Side-chain recognition between a nanobody and Eubacterium MIF

The target is macrophage migration inhibitory factor (MIF) from Eubacterium: MPYIQISLSKKLTDEEKRALAAGVAALVPMLPGKPGDRAIVQIDDGCSLYRGGEPAACAFMETRLYGKTPEPYLRAYTEKLFELFEEQLGYGGNQIYFNILELDHWGSKGSLR

The binder is a 122-residue nanobody, numbered sequentially along the chain, which starts as: QVQLQESGGGLVQPGGSLRLSCAASGFTLGKHFMYWVRQAPEKGLEWVSTIAPYSDYAYYKDSVKGRFTVSRDNAKNTLYLQMNSLKPEDAAQYYCARYRAGLGSGSAFKYRGQGTQVTVSS

Co-folded model of the target and the binder:
Amino acid sequence: MPYIQISLSKKLTDEEKRALAAGVAALVPMLPGKPGDRAIVQIDDGCSLYRGGEPAACAFMETRLYGKTPEPYLRAYTEKLFELFEEQLGYGGNQIYFNILELDHWGSKGSLR
Amino acid sequence: QVQLQESGGGLVQPGGSLRLSCAASGFTLGKHFMYWVRQAPEKGLEWVSTIAPYSDYAYYKDSVKGRFTVSRDNAKNTLYLQMNSLKPEDAAQYYCARYRAGLGSGSAFKYRGQGTQVTVSS
């Protein structure tokens, strides 16, 4: 079950947050064995983000996954995420950053998987 | 010019079905995340479903999962919403939408049509 954390310098309305979260959730099934209806999307807008000591208009997203995913699927997922963020945030590609964490241990429903 | 035209709304009894259509012009619908949103009286614009570009990857508001299906026909540049097992709480003006890029306090769904009314009553 993916956990997705998005940090944005831009402030979003509730409508904008729902659109962004829905867009991300629609892409989760691109990852084999990852149902989108179980993904948790956290949006932290209005963040104080700095690059080289200067305020930066940017977005940073972390996708946390249980287990390993073949690289071609990660590349396709990332490509669509750039498209989503460019369309919805109005940022260029140099304002959008991602990482992907693949984890061996995942707790849910009262136990460790 | 980006244009969207919704159709297929109407009056239906609880448990009934409707299929909404959204014809797009001025852009290639399949290249964009497309949204179905709705607005009931005394409520703001409510997200219903999203479909990803060139795919059937879609996501739904929990209250409509299993009852609603979003799809598109890229050859006709048209988006669809199949609505089954309709409930009184589904009554609203329905819009298909493309997200607005940029900053400001306006609606995130700048590119949408006039909407189509869905009424659910006996």
């Amino acid at each position: 079950m993916p956990y997705i954390q998005i940090s944005l310098s831009k402030k979003l309305t509730d409508e904008e947050k729902r659109a962004l979260a829905a867009g991300v959730a629609a892409l989760v099934p691109m990852l084999p064995g990852k149902p989108g209806d179980r993904a948790i999307v956290q949006i932290d807008d209005g963040c104080s983000l700095y690059r080289g000591g200067e305020p930066a208009a940017c977005a940073f997203m972390e996708t946390r996954l249980y287990g390993k995913t073949p690289e071609p699927y990660l590349r396709a997922y990332t490509e669509k995420l750039f498209e989503l963020f460019e369309e919805q945030l109005g940022y260029g590609g140099n304002q959008i950053y991602f990482n992907i964490l693949e984890l061996d241990h995942w707790g849910s429903k009262g136990s460790l998987r | 010019q980006v244009q969207l035209q919704e159709s297929g709304g109407g009056l239906v009894q609880p448990g009934g079905s409707l299929r909404l259509s959204c014809a797009a012009s001025g852009f290639t619908l399949g290249k964009h995340f497309m949204y179905w949103v709705r607005q009931a009286p005394e409520k703001g614009l409510e997200w219903v479903s999203t479909i990803a570009p060139y795919s059937d990857y879609a996501y739904y508001k929990d209250s409509v999962k299993g009852r609603f299906t979003v799809s598109r026909d890229n050859a006709k540049n048209t988006l669809y919403l199949q609505m089954n097992s309709l409930k009184p709480e589904d009554a609203a003006q329905y819009y298909c939408a493309r997200y607005r890029a940029g900053l400001g306090s306006g609606s995130a769904f700048k590119y949408r049509g006039q909407g189509t009314q869905v009424t659910v009553s006996s």

The site spans two helical stretches of the target, Glu15 to Met30 and Lys80 to Leu89, and nearby loops. Its nonpolar patch, including Ala19, Ala22, Ala26 and Leu27, is accompanied by acidic Glu15, Glu16 and Glu87. All complexes here are modeled, and all binding outcomes are predicted rather than measured.

The first mutant has asparagine in place of Tyr99 and tyrosine in place of Gly104, both in the binder's CDR3 loop. Tyr99 lies against target Glu16, Ala19 and Gln88 and hydrogen-bonds to the Gln88 backbone, while Gly104 has no stable contact. The predicted binding verdict is unfavorable. No reliable complex emerges, and neither mutation can be blamed alone.

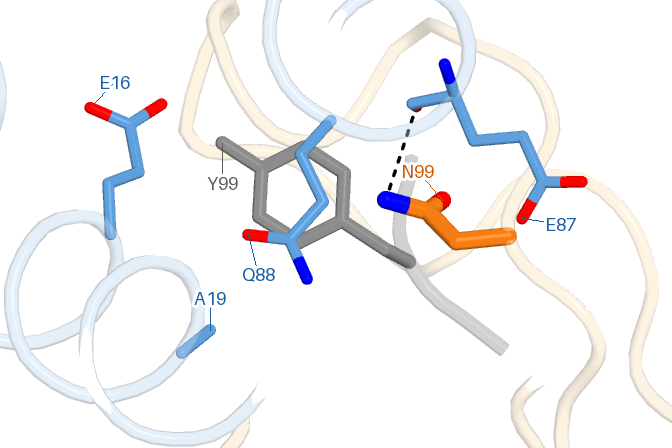
Asparagine in place of Tyr99 near target Glu16, Ala19 and Gln88, with the old side chain gray, the new one orange and target residues blue. Each close-up shows one of several predicted models, with close polar atoms joined by dashes; some don't hold up in repeat predictions, and the text doesn't count them.

Arginine in place of Tyr99 changes that same contact residue alone. For this mutant, predicted binding is lower. Its placement is uncertain, but a flexible, charged chain probably substitutes poorly for a ring against target Ala19.

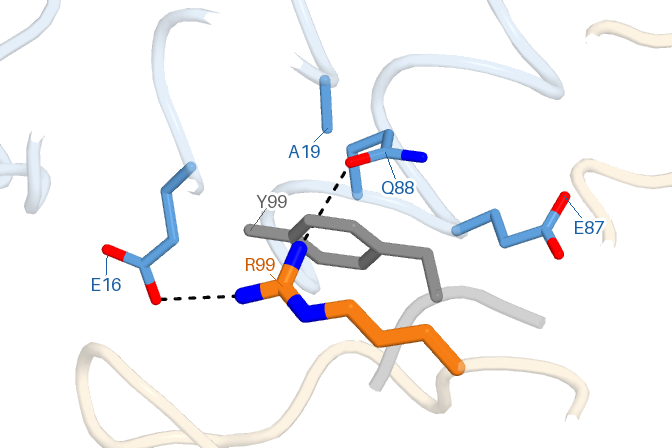
Arginine in place of Tyr99, with target Glu16, Ala19 and Gln88.

Phenylalanine in place of Tyr99 keeps the ring that meets those residues and removes its hydroxyl. Here the mutation greatly raises predicted binding and is carried forward. Phe99 loses the hydrogen bond but reaches target Leu20, and binder Arg100 now bonds to the target's Glu87 backbone. This spot seems to suit a wholly nonpolar ring, which avoids the cost of stripping water from a hydroxyl.

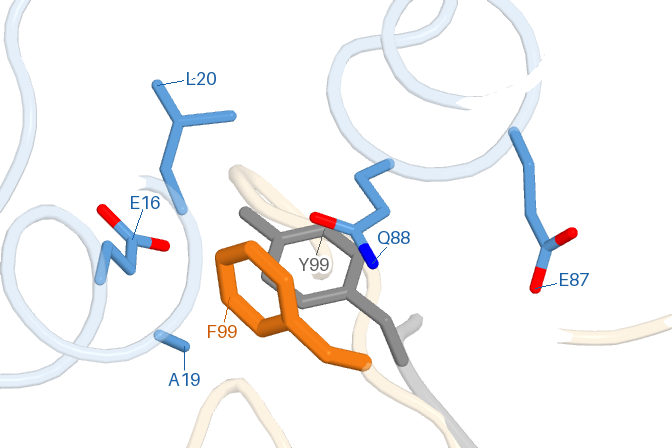
Phenylalanine in place of Tyr99, with target Ala19, Leu20 and Gln88.

The next mutant combines tyrosine in place of Phe99, leucine in place of Ala101 and tyrosine in place of Phe109. Ala101 touches target Glu16 and pairs backbones with Gln88, and Phe109 rests on target Glu15 and Ala19. Modeled binding trails that of the best design so far. Leu101 meets target Glu16 and Gln88, but Tyr99 misses Leu20 and Tyr109 has no lasting contact; either loss could contribute.

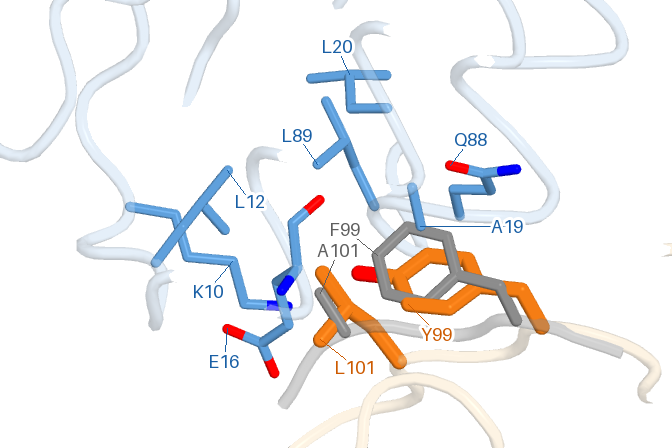
Tyrosine in place of Phe99 and leucine in place of Ala101, with target Glu16, Leu20 and Gln88.

In CDR2, leucine in place of Tyr59 removes a ring touching target Ala22, Ala25, Ala26, Gly36 and Asp37. If we introduce it, we see tighter predicted binding, and it is kept. Leu59 retains only Ala22 and Asp37, but binder Ala52 and Tyr57 reach target Ala26, and Tyr57 bonds to the Asp37 backbone. The smaller side chain may let its neighbors settle closer.

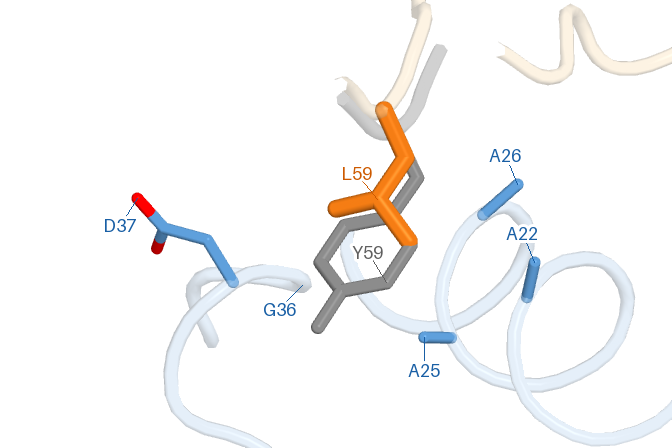
Leucine in place of Tyr59, with target Ala22, Ala26 and Asp37.

Glutamate in place of Arg98 reverses the charge of a CDR3 residue that currently just grazes target Glu87. The computed verdict is strongly unfavorable. The binder finds no dependable position, plausibly because the new carboxylate repels Glu87.

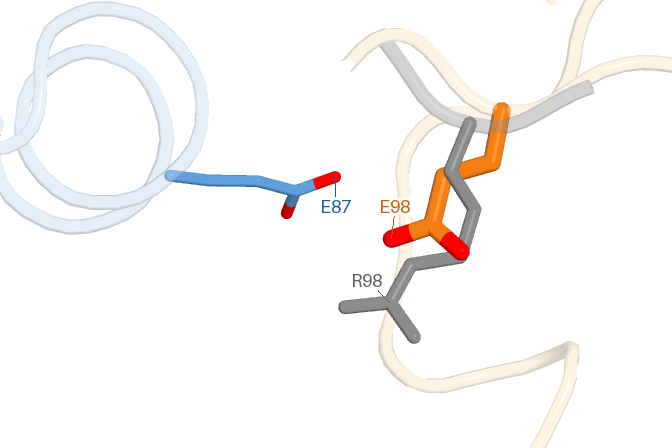
Glutamate in place of Arg98, with target Glu87.

Leucine in place of Thr50 comes with isoleucine in place of Phe109. Thr50, in CDR2, touches target Ala22, while Phe109 covers target Glu15 and Ala19. For this pair, expected binding is much lower. The modeled complex is too uncertain to show why.

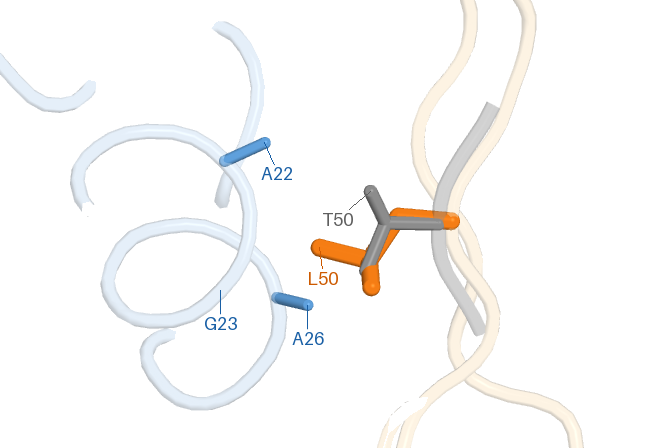
Leucine in place of Thr50, laid onto the earlier design's pose, with target Ala22, Gly23 and Ala26.

Leucine in place of Ala101, now alone, enlarges the residue beside target Glu16 and Gln88. Here the mutation sharply lowers predicted binding. Leu101 adds contacts with target Leu12 and Leu89, yet binder Arg100 and Gly102 lose their hydrogen bonds to target Glu87 and Glu16. The bulk apparently displaces the loop, costing more than the added packing returns.

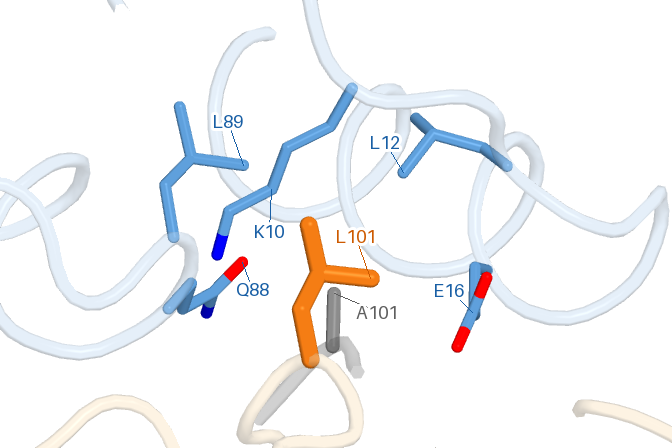
Leucine in place of Ala101, with target Leu12, Glu16 and Leu89.

Aspartate in place of Ala101 alters the same spot, together with leucine in place of Tyr57. That CDR2 tyrosine lies on target Ala26, Pro29 and Gly36 and bonds to the Asp37 backbone. Predicted binding falls far behind that of the best design so far. No trustworthy arrangement results; an acid near target Glu16 and the missing ring are both possible causes.

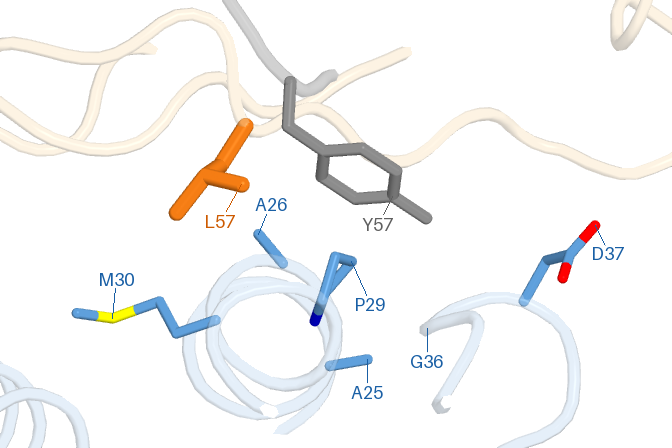
Leucine in place of Tyr57, with target Ala26, Pro29, Gly36 and Asp37.

In CDR1, tyrosine in place of His32 replaces a hydrogen-bond partner of target Glu87. If we introduce it, we see steady predicted binding, and histidine stays. Tyr32 leans against Glu87 instead, suggesting that this bond is replaceable.

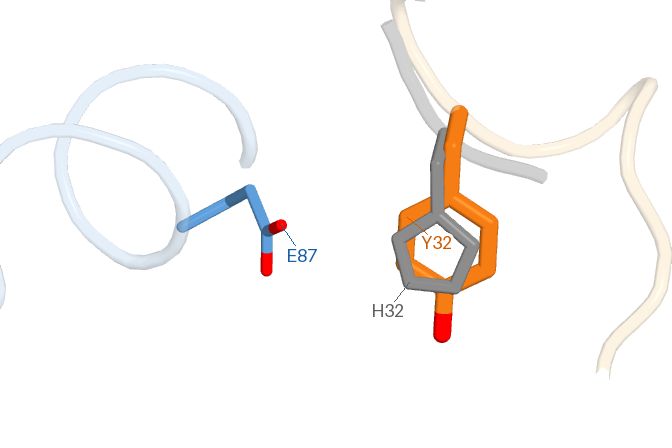
Tyrosine in place of His32, with target Glu87.

Glutamine in place of Phe33, in CDR1, is paired with glycine in place of Ala108, in CDR3. Phe33 contacts target Gly23, Leu27 and Leu84, and Ala108 contacts target Glu16. The predicted verdict is favorable, and both mutations are carried forward. Gln33 hydrogen-bonds to the backbone of Gly23, which has no side chain to shield it, while Gly108 hardly reaches Glu16. Binder Pro53 takes over the Leu27 contact. The new bond may help, though neither mutation is tested alone.

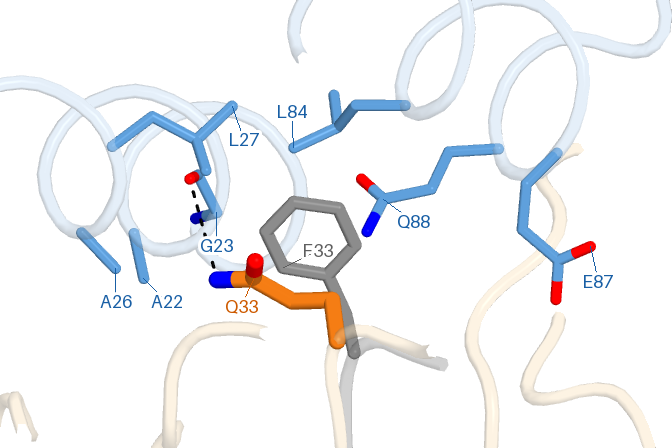
Glutamine in place of Phe33, with target Gly23, Leu27 and Leu84.

Tryptophan in place of Tyr54 enlarges a CDR2 ring resting on target Lys80. For this mutant, computed binding is steady, and tyrosine stays. The indole only brushes Lys80, so its extra surface seems unused.

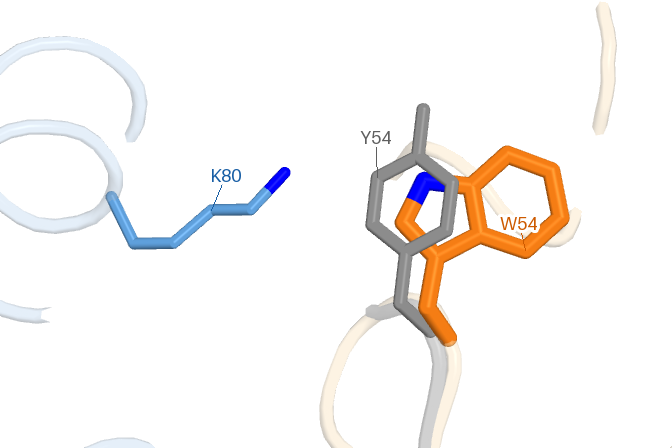
Tryptophan in place of Tyr54, with target Lys80.

Another mutant joins tryptophan in place of Tyr54 with serine in place of both Pro53 and Ala101. The old residues meet target Lys80, Leu27 and the Gln88 backbone, respectively. Here the combination raises predicted binding, and all three are kept. Ser53 makes little contact, but Trp54 now covers target Leu27, Pro29 and Met30 and bonds to the Ala26 backbone. Ser101 keeps the backbone pairing and adds hydrogen bonds to target Lys10 and the Gln88 backbone. Removing proline may free the indole to reach nonpolar surface, although the gain could also come from Ser101.

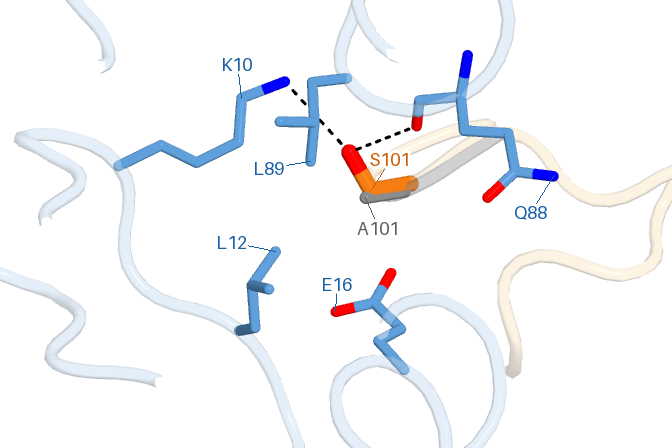
Serine in place of Ala101, with target Lys10, Glu16 and Gln88.

Valine in place of Gln33 removes an amide that bonds to target Gly23 and touches Leu84. Modeled binding resembles that of the best design so far, which keeps glutamine. Val33 touches only Leu84, and binder Thr50 regains target Ala22, so nonpolar packing may offset the lost bond.

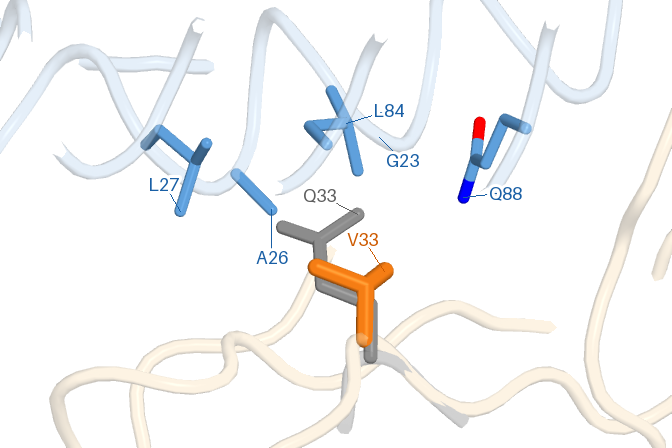
Valine in place of Gln33, with target Gly23 and Leu84.

Valine in place of Tyr35 comes with serine in place of Arg100 and asparagine in place of Gly102. All three old residues hydrogen-bond to the target: Tyr35, in CDR1, to Gln88 and the Ala19 backbone, Arg100 to the Glu86 and Glu87 backbones, and Gly102 to Glu16. If we introduce these mutations, we see much looser predicted binding. Ser100 touches target Glu87 and Asn102 bonds to the Gly90 backbone, but Val35 has no stable contact and binder Ser101 loses target Lys10. The new contacts apparently cannot replace the original network.

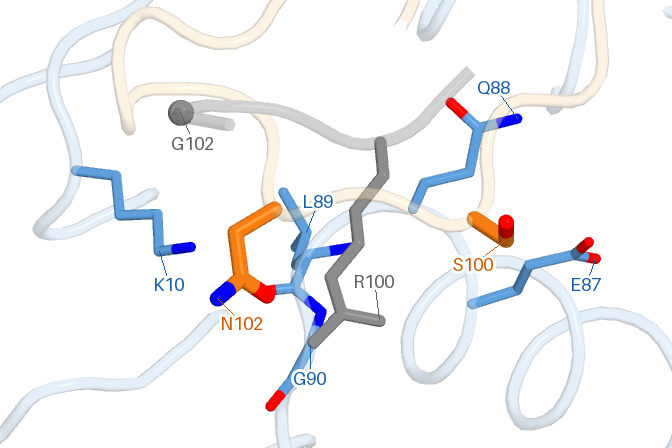
Serine in place of Arg100 and asparagine in place of Gly102, with the old binder laid onto the new pose near target Glu87, Gln88 and Gly90.

Tyrosine in place of Ser101 puts a ring where serine bonds to target Lys10 and Gln88. The predicted verdict is unfavorable. Tyr101 pairs with the target's Glu87 backbone instead and lies on Leu89 and Gly90, while binder Phe99 leaves target Leu20 and Arg100 loses its hydrogen bonds. As with leucine, bulk here seems to shift the loop.

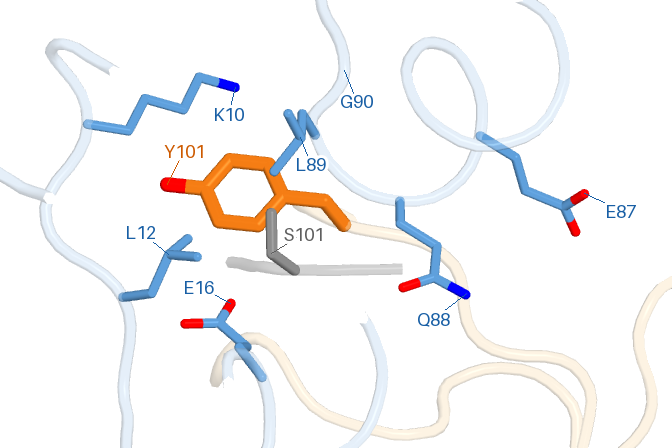
Tyrosine in place of Ser101, with target Lys10, Glu87, Leu89 and Gly90.

Leucine in place of Arg98 removes a charge that now forms a salt bridge with target Glu87. For this mutant, expected binding is steady, and arginine stays. Leu98 scarcely meets Glu87, but binder Arg100 takes over the bridge, which probably compensates.

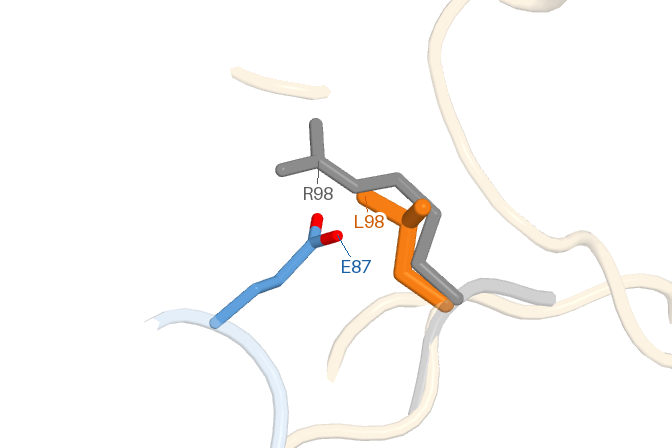
Leucine in place of Arg98, with target Glu87.

The best design overall carries Gln33, Ser53, Trp54, Leu59, Phe99, Ser101 and Gly108, and is predicted to bind far better than the start: QVQLQESGGGLVQPGGSLRLSCAASGFTLGKHQMYWVRQAPEKGLEWVSTIASWSDYALYKDSVKGRFTVSRDNAKNTLYLQMNSLKPEDAAQYYCARFRSGLGSGSGFKYRGQGTQVTVSS

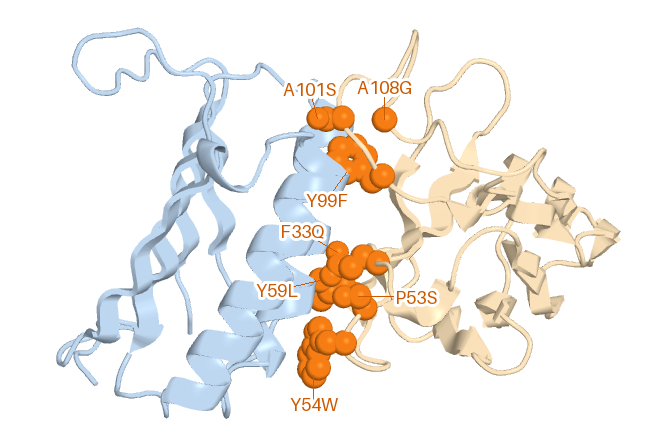
The final complex, with the target pale blue, the binder pale orange and side chains that differ from the start as orange spheres.

The predictions favor a binder with a nonpolar ring at position 99, against target Ala19 and Leu20, and a small, uncharged residue at 101 that preserves backbone pairing with target Gln88. In CDR2 they favor leucine over tyrosine at 59, and tryptophan at 54 when serines occupy 53 and 101. Binder positions 32, 33 and 98 tolerate some variation. Binder Tyr35, Thr50, Tyr57, Arg100, Gly102 and Phe109 appear worth keeping, though the evidence comes only from combined mutations. The predictions disfavor polar or charged groups at 99, bulk at 101, and an acid at 98 facing target Glu87.